Target, a DUF126 domain-containing protein from Actinomycetota: MRGRCLHAGTAVGRVLVLSEPLSLWGGADAATGVITDERHPQCGELLGGRIVVMPGSRGSSSSASVLAEMLRAGVGPAGLVVPRADPILVIGALVAEELYGRGIPIVELADVSELRQNTSVRVTAVGEHAVIEEEA

Starting binder, a nanobody of 117 residues: QVQLQESGGGLVQAGGSLRLSCKASGITLSGLIVTWYRQAPGKERELVALILRGRPLYTVDSVKGRFTISRDNVQNTVYLEMNNLKPEDTAVYYCNAVDVRELKEYWGQGTQVTVSS

Modelled complex:
Amino acid sequence: MRGRCLHAGTAVGRVLVLSEPLSLWGGADAATGVITDERHPQCGELLGGRIVVMPGSRGSSSSASVLAEMLRAGVGPAGLVVPRADPILVIGALVAEELYGRGIPIVELADVSELRQNTSVRVTAVGEHAVIEEEA
Amino acid sequence: QVQLQESGGGLVQAGGSLRLSCKASGITLSGLIVTWYRQAPGKERELVALILRGRPLYTVDSVKGRFTISRDNVQNTVYLEMNNLKPEDTAVYYCNAVDVRELKEYWGQGTQVTVSS
């Protein structure tokens, strides 16, 4: 699968497809990486180490800070895949890189339906391009 | 007691310039994410520019090349230099600071910028 690089990096992880949008501020615990929004169908699941497919972010610089703090704490996603460019998620990765050297790949992929739940994938985002490949 | 105080707003003709200041007391800005937002009448608040550790990390496309965010650590102040102002830049401009580690957020009261045609 080929997409656009929104933030450079490489990662390997199991896919977590979010069935609904998630606001990281108020919807995820920065210390644990747990989805805490009780109204979200995947409440209680862990973001940590996953290649998370997000329908979109909601929020402001506060949500970007939650992502950055999860990355500092080692409980954040290993990478992010979005159907459209998302400045809040990109800002979160930029902040994590600037403060901690812990940025993650963020990829825009026009058709995210090709990513299957719990499949192990490798994400490579370099320059303007990105590749997502299934791993055994 | 943490306070963010914006200043430098006012009335300016199109094509003109203003420099907004966000001065902090009770907290040091140098380790915080500092963001300028703006809110025009009847519109949602919009993120304009963001700086961390003296490095601008984001500027919204509608103001790229016209607005510059910067920081003076000695004065504990963040600036927004606004050049080639347009009527659509008319808004209340807010300073926002976020402590990433503590997940604490602070807002200023805002400063009005009005650009006449």

The site is mostly helical. One target stretch, Ser60 to Arg72, is rich in serines, while another, Pro87 to Tyr100, is largely hydrophobic but includes Glu98. The binder's CDR3 mainly faces the first and its CDR2 the second. Numbering is sequential along each chain, not an antibody scheme.

Every structure and every change in binding here is computed, not measured. Each step makes replacements in the parent sequence, the best design up to that point.

Step 1. Do Y58L and V98I together hurt or help predicted binding?

Result: They hurt. In CDR2, Tyr58 lies against target Pro87 and Ile91, whereas leucine reaches only Ile91. In CDR3, Val98 grazes target Ser61 and Ser65, and isoleucine presses on Ser61 and Ser62 but offers their hydroxyls no partner. Either could be the cost.

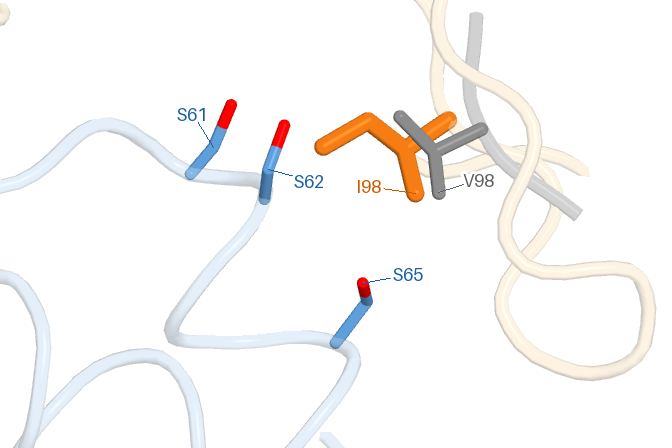
V98I beside target Ser61, Ser62 and Ser65, with the old side chain gray, the new one orange and target residues blue, as in all close-ups. Only one of the repeated predictions is pictured each time, with dashes for its possible hydrogen bonds; the text counts only contacts that most of the models share.

Step 2. What happens to predicted affinity when L52G is introduced?

Result: It falls sharply. Leu52 in CDR2 rests on target Val95, Glu98 and Leu99, and with glycine no reliable complex emerges. Glycine removes the side chain and loosens the backbone, so nonpolar bulk here probably helps anchor the binder.

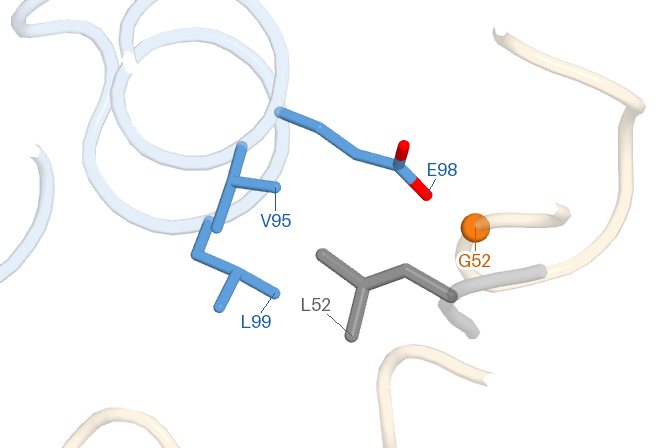
L52G with target Val95, Glu98 and Leu99.

Step 3. Does modelled binding survive V98Y and V100G intact?

Result: No, it weakens greatly, and the binder's placement becomes uncertain. Tyrosine may crowd the serines that Val98 only brushes, while glycine gives up the packing of CDR3's Val100 against target Ser65 and Leu99.

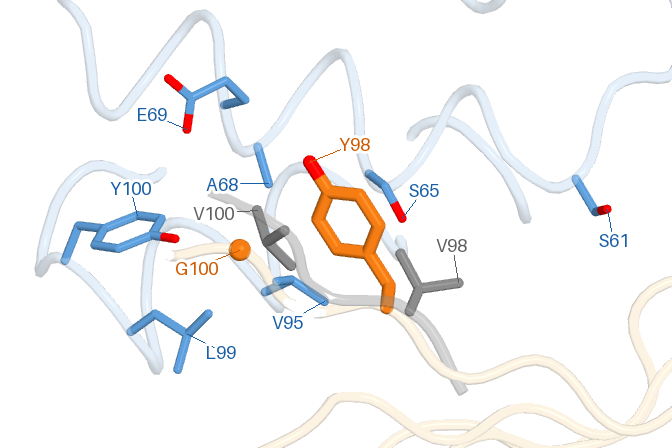
V98Y and V100G with target Ser61, Ser65, Val95 and Leu99.

Step 4. With L52I and R101K, is predicted binding stronger or weaker?

Result: Weaker. Isoleucine, which branches closer to the backbone than leucine, keeps target Leu99 but loses Val95 and Glu98. In CDR3, Arg101 lies against target Arg72 despite their like charges, whereas lysine only skims Glu69. Both positions lose packing.

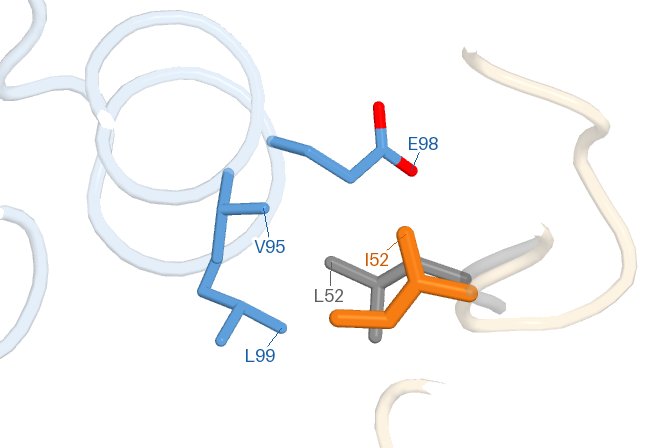
L52I with target Val95, Glu98 and Leu99.

Step 5. Would R53N with Y58I count as affinity maturation in the predictions?

Result: No, computed affinity erodes badly, leaving no trustworthy pose. In the parent, CDR2's Arg53 hydrogen-bonds to the backbone of target Glu98 and leans on Leu99. Asparagine may be too short for that, and isoleucine lacks the broad ring of Tyr58.

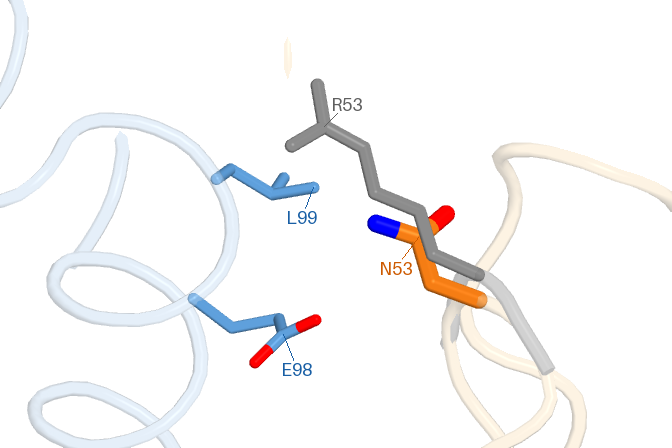
R53N with target Glu98 and Leu99.

Step 6. Do I33V and R101N hurt or help predicted binding?

Result: Neither, so the parent stays. In CDR1, valine touches target Val95 just as Ile33 does. Asn101 exchanges the like-charge contact with target Arg72 for a hydrogen bond to Tyr100, with no net gain for the pair.

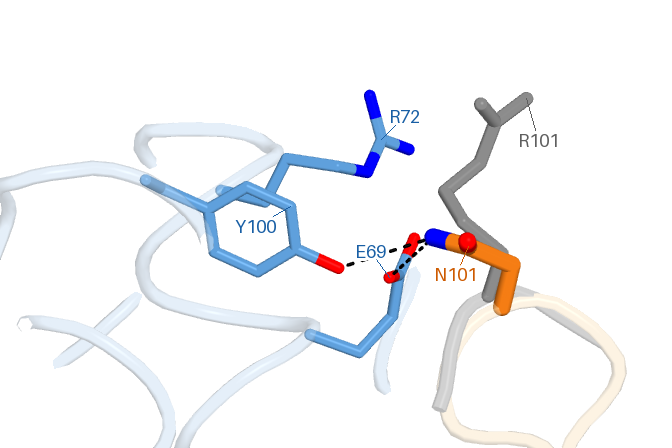
R101N with target Glu69, Arg72 and Tyr100.

Step 7. What happens to predicted affinity with L52F and V100D?

Result: It drops steeply, with no dependable pose. Phenylalanine keeps position 52 hydrophobic but changes its shape. Aspartate brings a charge to where Val100 meets target Leu99, and shielding a charge from water is costly.

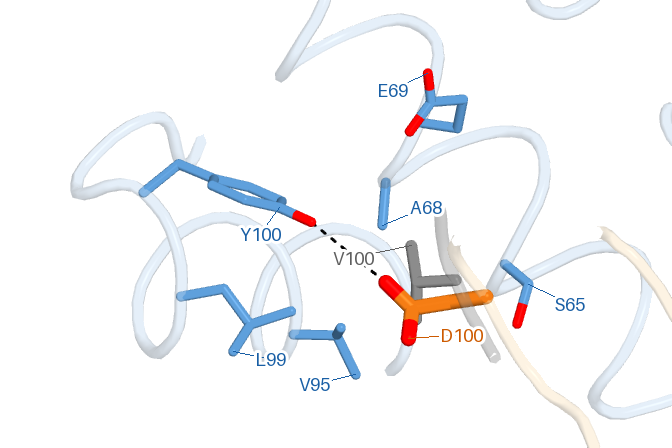
V100D with target Ser65, Glu69, Val95 and Leu99.

Step 8. Does modelled binding come through L52F and V100K intact?

Result: No, it is far weaker, again without a settled pose. Reversing the charge at binder position 100 brings no rescue, even with target Glu69 nearby. That spot may need a nonpolar side chain, but both steps include L52F, so the cause stays open.

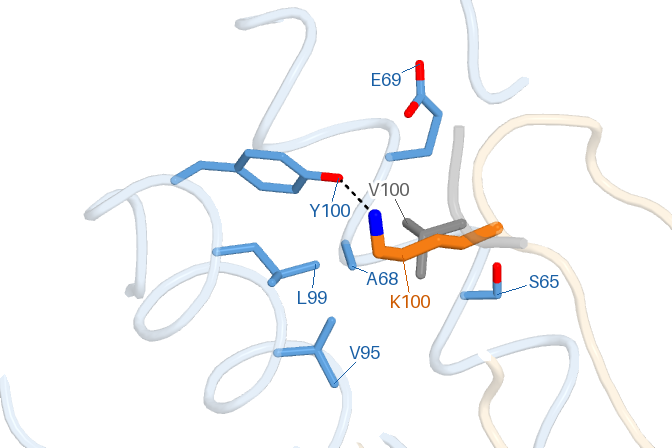
V100K with target Ser65, Glu69, Val95 and Leu99.

Step 9. Is the L52A, R101Y variant predicted to bind more strongly or more weakly?

Result: Far more weakly, and it cannot be placed with confidence. Alanine is probably too small to cover target Val95 and Leu99, echoing glycine. The effect of tyrosine replacing Arg101 beside target Arg72 cannot be separated out.

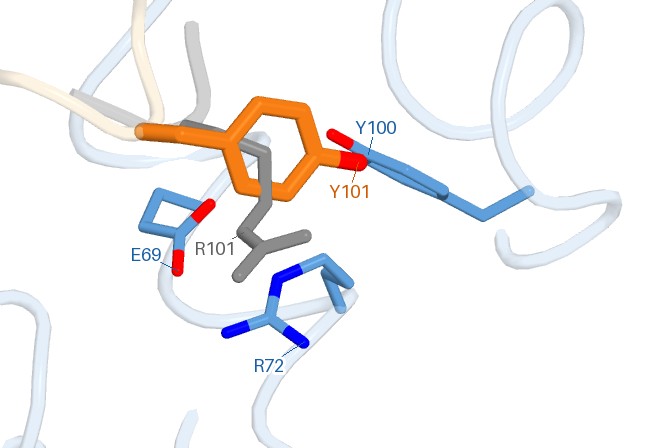
R101Y, laid onto the parent's pose, with target Glu69, Arg72 and Tyr100.

Step 10. Are G31S and V98N predicted to mature affinity?

Result: Yes, computed affinity improves, and this becomes the parent sequence. Position 31 in CDR1 makes no lasting target contact as glycine or serine. Asn98 hydrogen-bonds to target Ser62 and Ser65, where valine made only glancing contact, and binder Arg101 now meets Glu69. Matching polar groups is the likelier explanation, though neither replacement is tested alone.

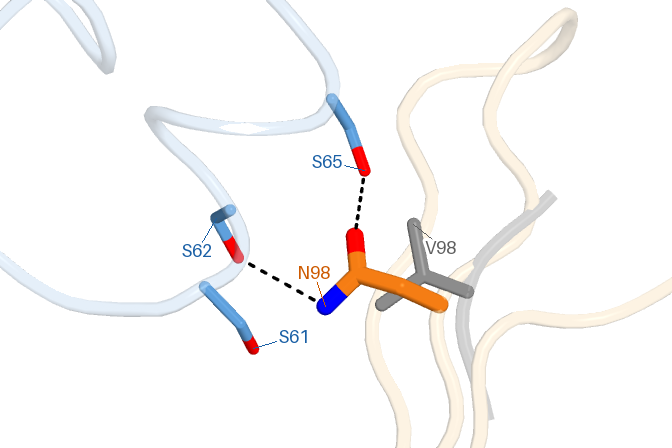
V98N with target Ser61, Ser62 and Ser65.

Step 11. Does L52W hurt or help predicted binding?

Result: It helps, and is carried forward. Tryptophan keeps leucine's contacts with target Val95, Glu98 and Leu99 and extends to Leu94, its broad ring plausibly burying more of this hydrophobic face. Its neighbors adjust: binder Arg53 leaves Leu99 and forms a salt bridge with Glu98, Leu57 reaches Ile91, and Ile33 and Leu47 lose some packing.

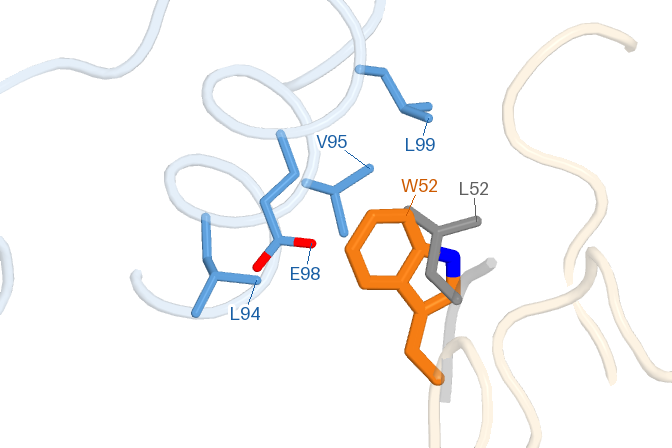
L52W with target Leu94, Val95, Glu98 and Leu99.

Step 12. What does R55W do to predicted affinity?

Result: It holds steady, and the parent is retained. Arg55 in CDR2 forms a salt bridge with target Glu98. Tryptophan lies against that residue instead, and binder Leu57 gains contact with Leu94, so packing may compensate for the lost charge pair.

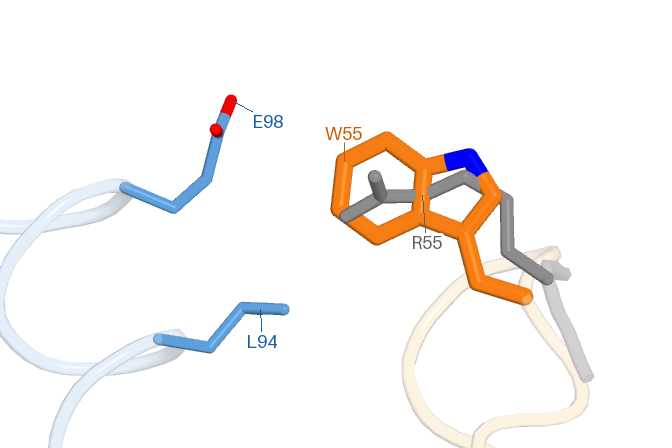
R55W with target Leu94 and Glu98.

Step 13. Does modelled binding survive Y58F intact?

Result: Yes, it is essentially unchanged, so Tyr58 stays. Both rings rest on target Pro87, suggesting that the hydroxyl adds little. Aromatic faces often stack well on proline.

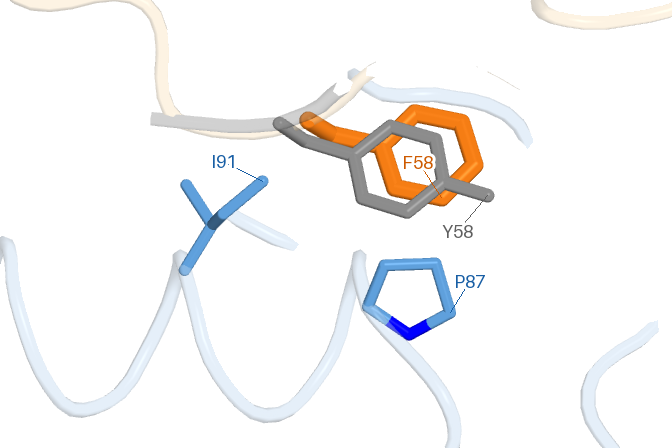
Y58F with target Pro87 and Ile91.

Step 14. Do L50S and R55L make predicted binding stronger or weaker?

Result: Much weaker. Leu50 in CDR2 sits against target Ile91, which small, polar serine scarcely reaches. Leu55 has no steady contact, so target Glu98 loses its salt bridge to Arg55, and the one to Arg53 goes too. Binder Trp52 also slips off Leu94. New packing by binder Ile33 and Leu47 apparently cannot compensate.

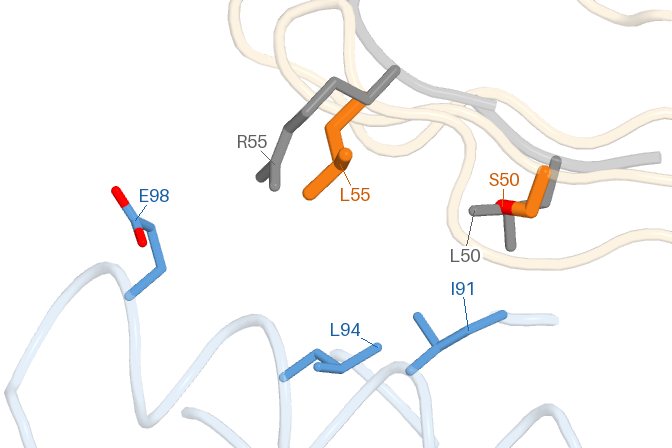
L50S and R55L with target Ile91, Leu94 and Glu98.

Step 15. Would I33M with V100I be a maturing change in the predictions?

Result: No, computed affinity stays flat, and neither is kept. Methionine reaches target Ala64 and Ile91, where Ile33 makes only faint contacts, yet the pair gains nothing. Ile100 meets target Ser65 and Val95 as valine does, consistent with this spot accepting a branched, nonpolar side chain.

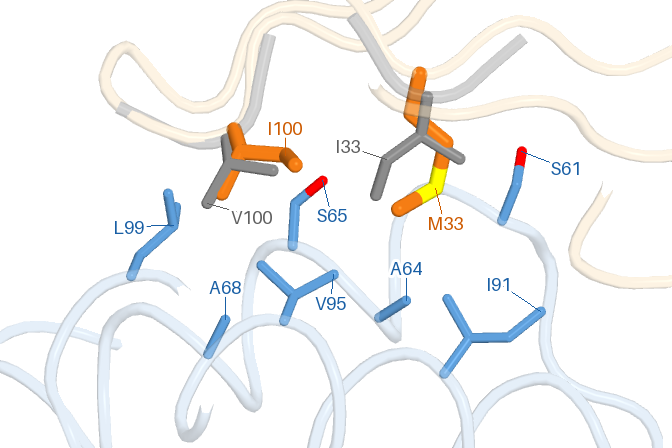
I33M and V100I with target Ala64, Ser65, Ile91 and Val95.

Step 16. Do L50V and N98S hurt or help predicted binding?

Result: They help, giving a new parent sequence. Val50 is smaller than leucine but keeps the hydrophobic contact with target Ile91. Asn98 in the outgoing parent hydrogen-bonds to target Ser61 and Ser62, whereas serine bonds to Ser62 and Ser65. Binder Glu105 gains contact with Trp25, while Arg53 loses its salt bridge. Smaller side chains may seat the binder better, but the contacts do not show which replacement matters.

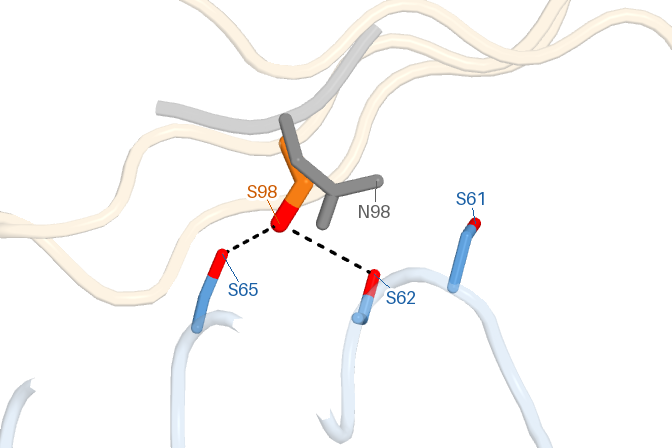
N98S with target Ser61, Ser62 and Ser65.

Step 17. What happens to predicted affinity with W52L and R53N?

Result: It falls a long way. Leucine gives up target Leu94, and binder Ser98 loses its bond to Ser62 as other contacts shift. Position 53 only brushes target Glu98 and Leu99 with either side chain. Given step 11, losing tryptophan probably contributes, though Asn53 may share the cost.

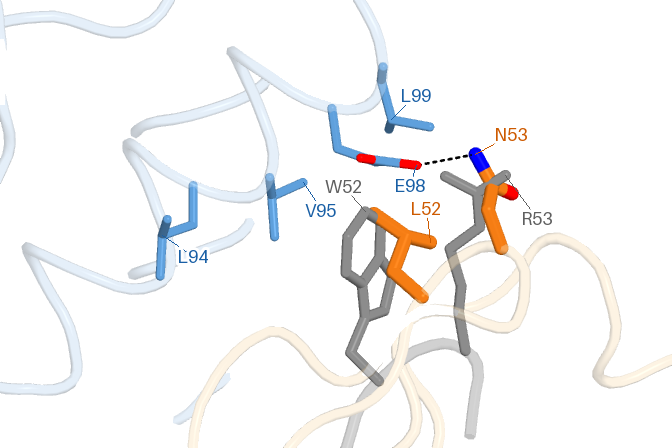
W52L and R53N with target Leu94, Val95, Glu98 and Leu99.

Step 18. Does modelled binding survive D99T and V100S intact?

Result: No, it weakens severely. Binder position 99 hardly meets target Ser65 as aspartate or threonine. Ser100 trades valine's packing on target Ser65 and Val95 for glancing contacts, and binder Ser98 loses its bond to Ser62. Lost nonpolar bulk is the likelier cause, although Asp99 could help shape the loop.

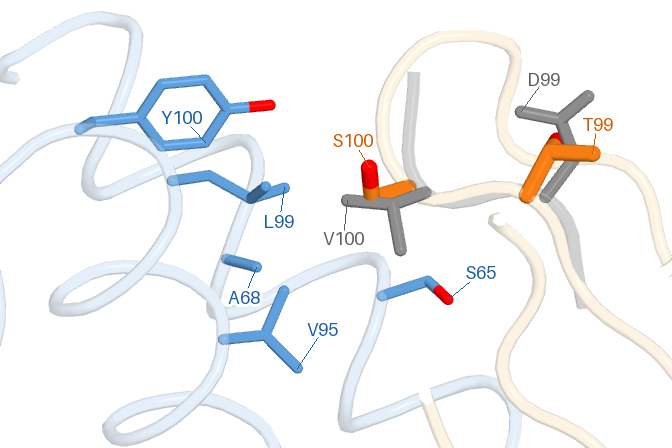
D99T and V100S with target Ser65, Val95 and Leu99.

The best design comes from step 16 and carries G31S, L50V, L52W and V98S relative to the start. It is predicted to bind far better, with a confidently modelled interface.

Final sequence: QVQLQESGGGLVQAGGSLRLSCKASGITLSSLIVTWYRQAPGKERELVAVIWRGRPLYTVDSVKGRFTISRDNVQNTVYLEMNNLKPEDTAVYYCNASDVRELKEYWGQGTQVTVSS

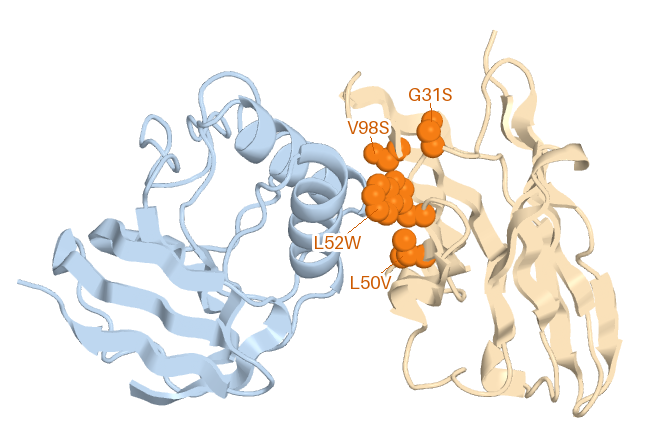
The final complex, with the target pale blue, the binder pale orange and side chains that differ from the start as orange spheres.

The predictions favor a binder that covers the target's hydrophobic face. Tryptophan at binder position 52 spans target Leu94, Val95, Glu98 and Leu99. It is supported by valine at 50 against Ile91, Leu57 against Ile91 and Leu94, an aromatic ring at 58 on Pro87, and valine or isoleucine at 100 against Ser65 and Val95. Arg55 pairs with target Glu98, though tryptophan serves about as well there.

At the target's serines, the predictions favor hydrogen-bonding partners: a small polar residue at binder position 98, alongside Tyr37 and Asn96 at Ser61 and Glu105 at Ser62. Binder Arg101 forms a salt bridge with target Glu69 but looks less essential.

The clearest thing to avoid is stripping the side chain from binder position 52. Variants with glycine, serine or a charge at 100, serine at 50, asparagine at 53, or an aliphatic residue at 58 also fare worse in the predictions, but each carries a second replacement, so those warnings are less certain.